# Substitutions in a nanobody modelled against a JetD domain protein

The target was a Wadjet anti-phage system JetD domain-containing protein from Gammaproteobacteria, possibly a single domain of it: MLPFKRIRLTTSELAETSLPGSRLLVVENEQCVHLLPETLPDTLAVLGAGLDLQWLASAHLAGKQIAYWGDMDTWGLLMLARARHHQPAVEALLMDRELFDQHSLGSAVVEPAKAQELAPEGLMTDEADFYRYLLAQERGRLEQEYLPRRQVEQAISKWFGESVAPAHPERTA

The starting binder was a 113-residue nanobody: EVQLVESGGGVVQPGGSLRLSCVASRISFRNYLMAWYRQTPGNQRDWLATISDGIPLAYADSVKGRFTVSRDNAKNTVYLQMNSLRPEDTALYYCRDGSRHYWGQGTLVTVSS

The two are predicted to dock like this:
């Protein structure tokens, strides 16, 4: 899979298409393509996912390792929960309170409209606590593109590295 | 750092059962997303099941009805009960911390036909 091949697809086309690779990285904001590593071994990145995540339920995705990376705001966490509703295997990437707090002073802005009052179903306890924290912040939105490239690259590499190792630590069948 | 240690693998006959365990070394935030995967020869790791607080239990279609994931938070342990095992279930089984992106070392299950 070449990480530079960019194809625009509808969500219907995504749902109907067998996607290559063992890993899927879903990125909310397509402008974040410049933050991704130059190579994404055995991984397809889908950027600009928007609000329509029903395609994540596709049987073509069975077995894949899947991550979601969105803005750190109430909408981003709602969309994480929505992604898990469609695809229970989804893991959050770069969406946690510690990372938010590292960058909030310099880069957080007001979230123009909050997603909902209660933390959405489908968030883990720490993620729901983070949702409530963001809901209480005057400047409760940290956009993906304001994260340093090195931090993004390190997080993606950690998510890959152990799952990509072709020689498994101990055993082969 | 989170360390995950799987155990309970072994050799069983078709139709048999095994219970896998995964012990996590850290408990400060014990509501992490935990999952089971398996890897067959020549293939990628496949997701099997996910368990977390706040998220309904979920299973891959290939194991639904035969496998059950559970958690004992007091022991910081996740279990995979595997019933009605088939030769196709022969694989290296991995525990995953999906919140902090750690893998265990794996435990081998062999179903002899």
């Amino acid at each position: 899979m070449l990480p530079f091949k960019r194809i625009r697809l509808t969500t219907s086309e995504l749902a109907e298409t067998s996607l290559p690779g063992s890993r899927l990285l879903v990125v909310e904001n397509e402008q974040c393509v410049h933050l991704l590593p130059e190579t994404l071994p055995d991984t397809l990145a889908v950027l600009g996912a928007g609000l329509d995540l029903q395609w994540l339920a596709s049987a073509h995705l069975a077995g894949k390792q899947i991550a979601y990376w969105g803005d750190m705001d109430t909408w981003g966490l709602l969309m994480l929960a929505r992604a898990r509703h469609h695809q229970p295997a989804v893991e959050a990437l770069l969406m946690d309170r510690e990372l938010f707090d590292q960058h909030s002073l310099g880069s957080a802005v007001v979230e123009p409209a909050k997603a909902q009052e209660l933390a959405p179903e489908g968030l883990m306890t720490d993620e729901a606590d983070f949702y409530r924290y963001l809901l209480a912040q005057e400047r409760g939105r940290l956009e993906q593109e304001y994260l340093p490239r090195r931090q993004v690259e390190q997080a993606i590499s950690k998510w890959f590295g152990e799952s990509v190792a072709p020689a498994h630590p101990e055993r082969t069948a | 750092e989170v360390q995950l240690v799987e155990s309970g693998g072994g050799v069983v006959q078709p139709g048999g059962s095994l219970r896998l365990s995964c012990v996590a070394s850290r408990i400060s935030f014990r509501n992490y997303l935990m999952a089971w995967y398996r890897q067959t020869p020549g293939n990628q790791r496949d997701w099997l099941a996910t368990i977390s607080d706040g998220i309904p239990l979920a299973y891959a279609d290939s194991v639904k009805g035969r496998f059950t994931v559970s958690r004992d938070n007091a022991k910081n342990t996740v279990y995979l009960q595997m019933n009605s095992l088939r030769p196709e279930d022969t694989a290296l089984y991995y525990c995953r911390d999906g919140s902090r992106h750690y893998w265990g070392q794996g435990t081998l299950v062999t179903v002899s036909s």

All structures and binding outcomes described here came from computation rather than experiment. Residues are numbered sequentially along each chain, without an antibody numbering scheme.

The site combined the target's P88–A89 loop, the adjoining strand at E91, a second loop at G122–M124 and the helical residues R84, K158 and W159. Initially, the binder's CDR1 and CDR2 met the second loop, framework W47 lay against the first, and CDR3 reached the strand and the K158–W159 pair, with binder R96 forming a salt bridge to target E91.

## 1. L57P, G98L and H101F

The variant carrying L57P, G98L and H101F was predicted to bind more tightly than the starting design. In CDR3, L98 packed against target A89 and E91, where glycine had only grazed E91. F101 gave up histidine's hydrogen bonds to target E91 and A92 but lay against E91, L93, K158 and W159, suggesting that this patch favored nonpolar packing. CDR2 position 57 made no lasting contact either way. The pose also shifted, adding a hydrogen bond from binder D53 to target T125, so no single substitution could be credited. All three were carried forward.

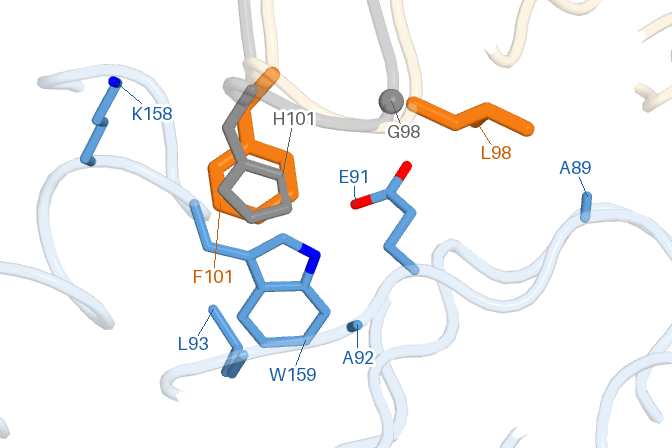
H101F and G98L beside target A89, E91, L93, K158 and W159, with old side chains gray, new ones orange and target residues blue. In every panel, a dashed line is a polar contact in that particular model; the text goes by what most predictions agree on, which may be fewer bonds.

## 2. R30L, N31W and I55P

With R30L, N31W and I55P present, the binder's predicted hold loosened greatly. In CDR1, N31 had packed against target D126 and hydrogen-bonded to its backbone; tryptophan only brushed it. L30 lost a marginal contact with target T125, and P55 in CDR2 kept target G122 but lost L123. Any of these losses could have contributed.

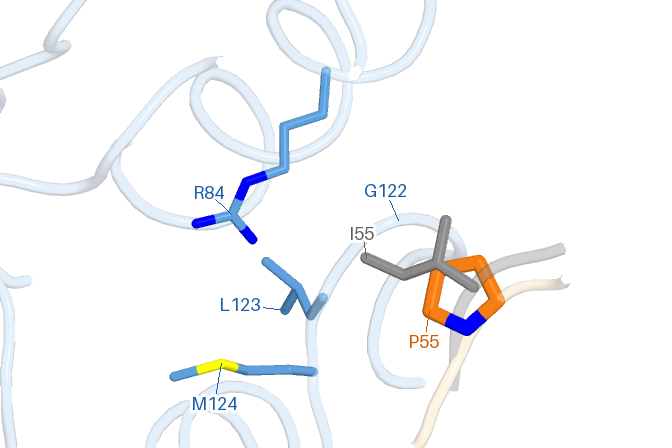
I55P beside target R84, G122, L123 and M124.

## 3. R30S and L33R

Modelled together, R30S and L33R looked like a large downgrade. R33 in CDR1 packed against target M124 and formed a salt bridge with E127, but brought its positive charge close to target R84, which leucine had merely grazed. Repulsion may have outweighed the new pairing. S30 lost touch with target T125, and the pose shifted, separating binder L98 from target A89.

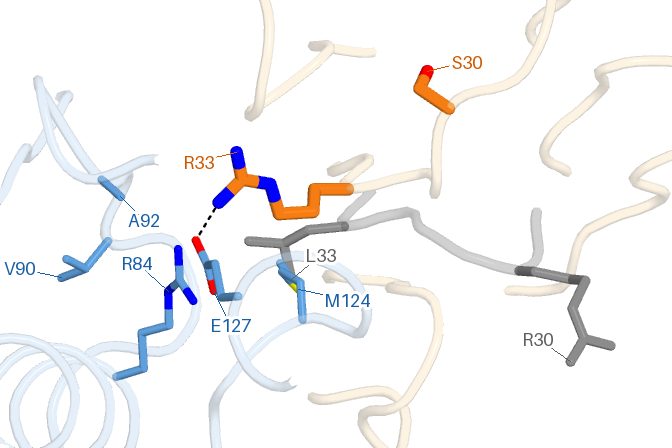
L33R and R30S with target R84, M124 and E127.

## 4. S99K

Following S99K, the target was expected to be bound better than by the best design so far. Lysine preserved this CDR3 position's packing against target M124 and added a salt bridge to D126, while binder L33 settled against M124. A long, positive side chain apparently suited this hydrophobic residue with an acidic neighbor. K99 was retained.

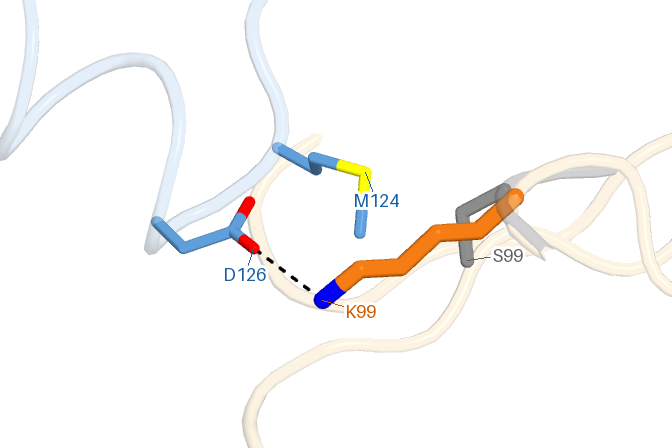
S99K beside target M124 and D126.

## 5. F101W

F101W likely made a looser binder, according to the model. Tryptophan met the same target residues as phenylalanine: E91, L93, K158 and W159. The contacts therefore did not explain the decline, although the larger ring may have fitted less comfortably.

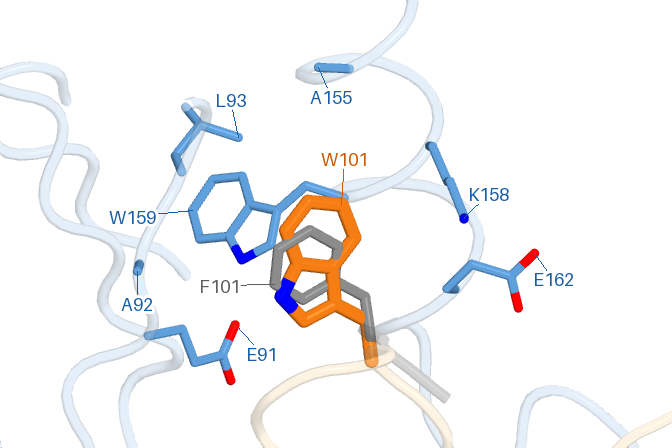
F101W among target E91, L93, K158 and W159.

## 6. D53R and K99M

The binder bearing D53R and K99M fell far short of the best design so far in prediction, and could not be placed reliably on the target. D53 in CDR2 had made two hydrogen bonds to target T125, one between backbones. Methionine could not reproduce K99's salt bridge to target D126. Either change might have been responsible.

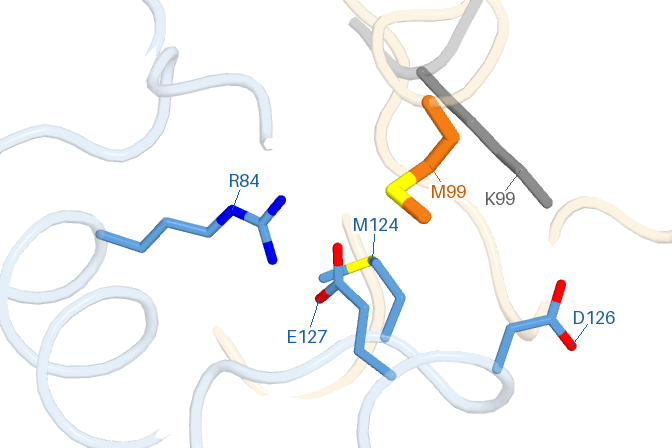
K99M near target M124, D126 and E127.

## 7. L98N, R100M and F101Y

The L98N, R100M and F101Y variant was predicted to bind much less tightly. Polar N98 exchanged target A89 for M124. Y101 hydrogen-bonded to the backbone of target A92 but stopped packing against E91, while position 100 still only skimmed target K158. Binder T50 and K99 also lost packing against target P88 and M124, respectively. The added hydrogen bond apparently did not compensate.

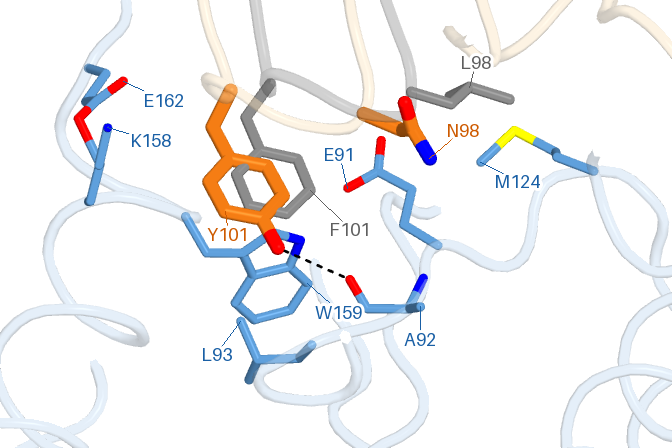
F101Y and L98N with target E91, A92, L93, M124, K158 and W159.

## 8. T50S, D53N and R100H

Once T50S, D53N and R100H were introduced, the computed grip weakened sharply. Lacking threonine's methyl group, S50 in CDR2 only brushed target P88. N53 kept one hydrogen bond to target T125 but lost the backbone pairing. H100, like arginine, scarcely reached target K158, so the two CDR2 changes were the more plausible causes.

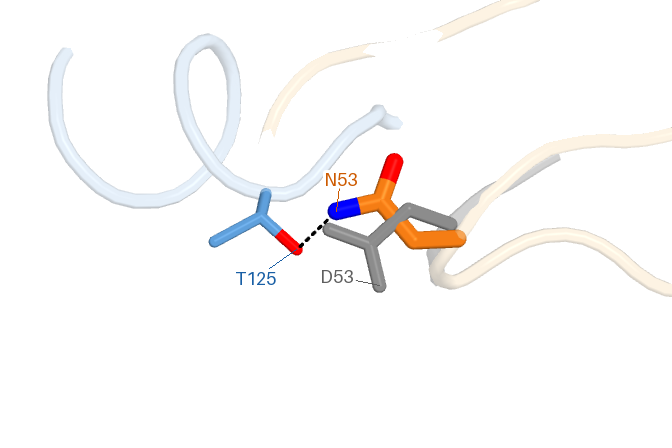
D53N beside target T125.

## 9. S52K

In silico, S52K amounted to a major step backward. The CDR2 serine had lightly touched target M124, whereas lysine packed along G122–M124 and hydrogen-bonded to the backbones of G122 and L123. However, binder I55 lost its packing against all three residues. The long lysine seemed to displace a more useful hydrophobic contact.

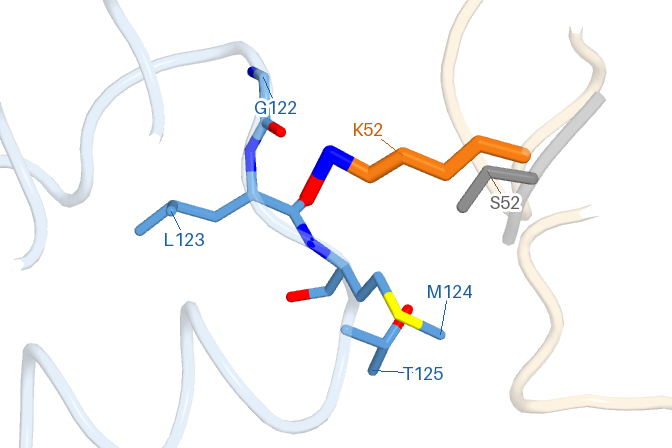
S52K beside target G122, L123, M124 and T125.

## 10. L98F

After L98F, predicted binding was far worse than for the best design so far. Phenylalanine kept leucine's contacts with target A89 and E91 and added V90. Elsewhere, binder T50 left target P88 and binder R96 left target Q65, suggesting that the bulkier ring disturbed the surrounding fit.

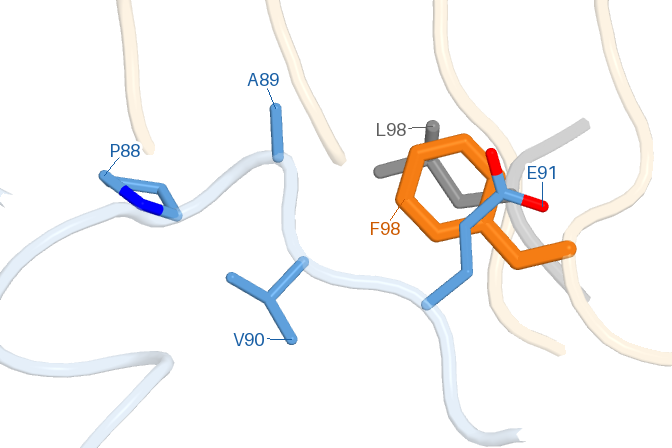
L98F against target P88, A89, V90 and E91.

## 11. L98Y, R100M and F101D

L98Y, R100M and F101D together gave a much looser predicted binder, with no dependable pose. Position 98 again received a bulky ring, and position 100 had little contact to lose. Aspartate removed the aromatic packing at 101 and would have put a negative charge near target E91, a plausible but unisolated cause.

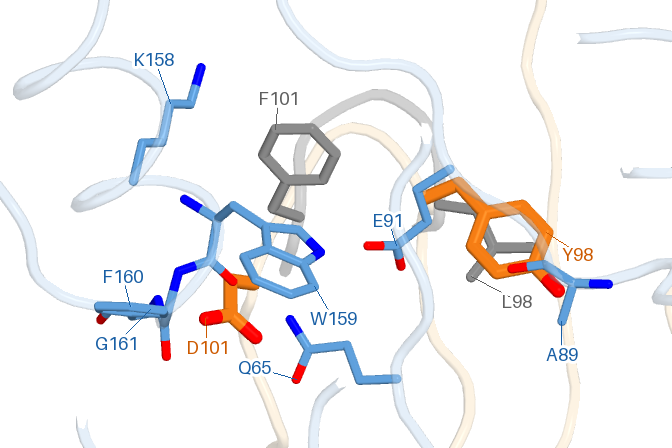
F101D and L98Y, laid onto the earlier design's pose, with target A89, E91, K158 and W159.

## 12. N31R, D53G and L98V

The binder bearing N31R, D53G and L98V underperformed badly in the model, and its placement was uncertain. The replaced residues had engaged target D126, T125 and the A89–E91 stretch, respectively. Glycine offered no side chain for hydrogen bonding, and valine had less reach than leucine, but their effects could not be separated.

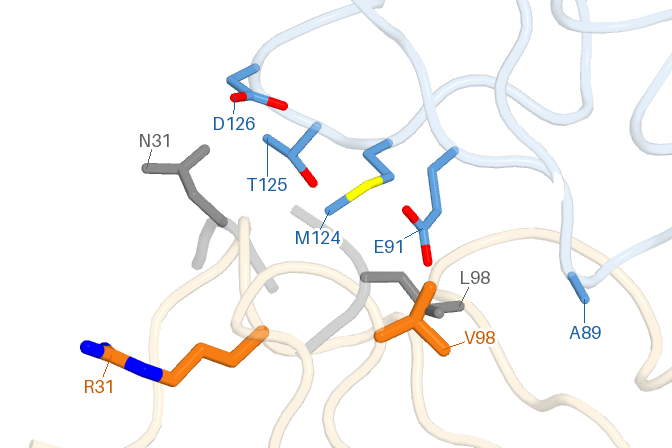
L98V and N31R with target A89, E91, T125 and D126.

## 13. R30L, L33Y and R100Y

The R30L, L33Y and R100Y variant was expected to bind far more weakly. Y33 kept the packing against target M124 and added a hydrogen bond to the D126 backbone. L30 lost light contacts with target T125 and D129, and Y100 remained marginal at target K158. The pose shifted, bringing framework residues against target G63 while binder N31, T50 and R96 lost packing against target D126, P88 and Q65, respectively. Which substitution drove this movement was unclear.

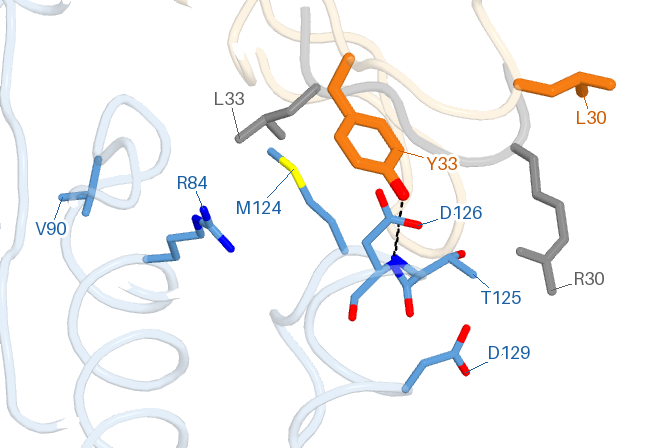
L33Y and R30L with target M124, T125, D126 and D129.

## 14. R96S, F101V and Y102V

With R96S, F101V and Y102V in CDR3, the modelled hold slackened drastically and no reliable pose emerged. Serine could not replace R96's salt bridge to target E91 or readily reach Q65, and valine offered far less surface than F101. These losses probably mattered more than replacing Y102, which had only grazed target K158.

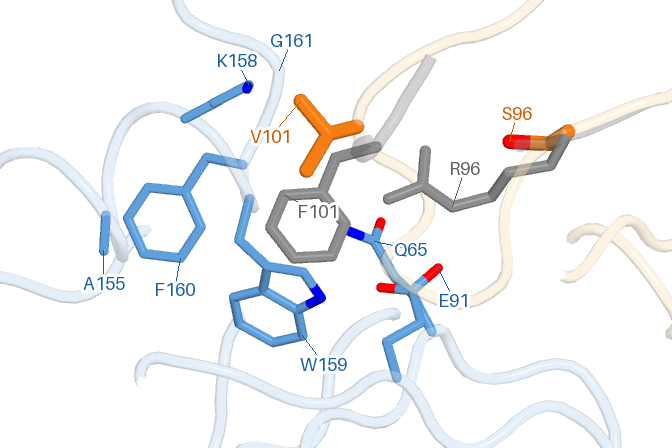
F101V and R96S, laid onto the earlier design's pose, with target Q65, E91, K158 and W159.

## 15. F29S and L33F

Evaluated computationally, F29S and L33F looked like an upgrade. F33 extended leucine's packing against target M124 to R84 and A89, and binder T50 also gained A89. An uncharged ring without a hydroxyl may have suited this space between the two target loops. Position 29 made no lasting contact either way, which pointed to F33 without isolating it. Both substitutions were kept.

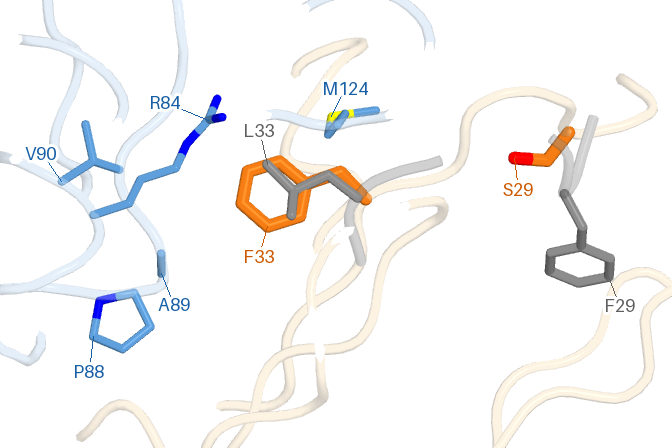
L33F and F29S with target R84, A89 and M124.

## The final design and the target's preferences

The best design overall combined F29S, L33F, L57P, G98L, S99K and H101F: EVQLVESGGGVVQPGGSLRLSCVASRISSRNYFMAWYRQTPGNQRDWLATISDGIPPAYADSVKGRFTVSRDNAKNTVYLQMNSLRPEDTALYYCRDLKRFYWGQGTLVTVSS

It was predicted to bind far better than the starting design, with a confidently modelled interface.

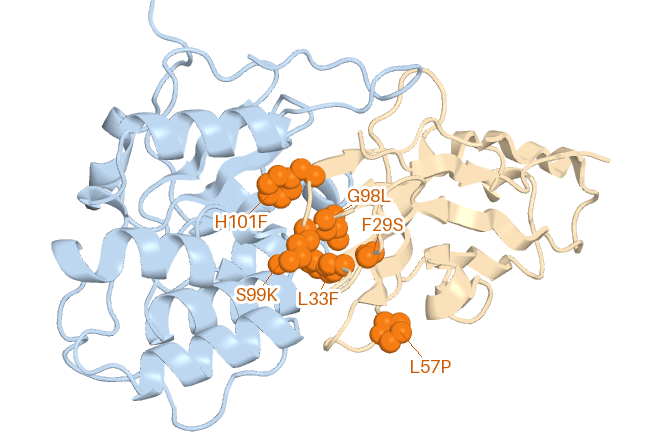
The final complex, with the target pale blue, the binder pale orange and side chains differing from the start as orange spheres.

The predictions favored closely fitted nonpolar side chains on the binder: phenylalanine at 33 between target R84, A89 and M124, leucine at 98 against A89 and E91, and phenylalanine at 101 beside L93, K158 and W159. Binder W47, T50 and A58 covered target P88, while I55 lay along G122–M124 next to a small residue at 52. The favored polar contacts paired binder R96 with target E91, K99 with D126, and D53 with T125.

Single substitutions argued against tryptophan at binder position 101, phenylalanine at 98 and lysine at 52. Combined substitutions suggested, less firmly, avoiding positive charge near target R84, negative charge near E91, and replacement of binder N31, D53 or R96. Overall, the predictions favored new contacts that left the existing packing intact.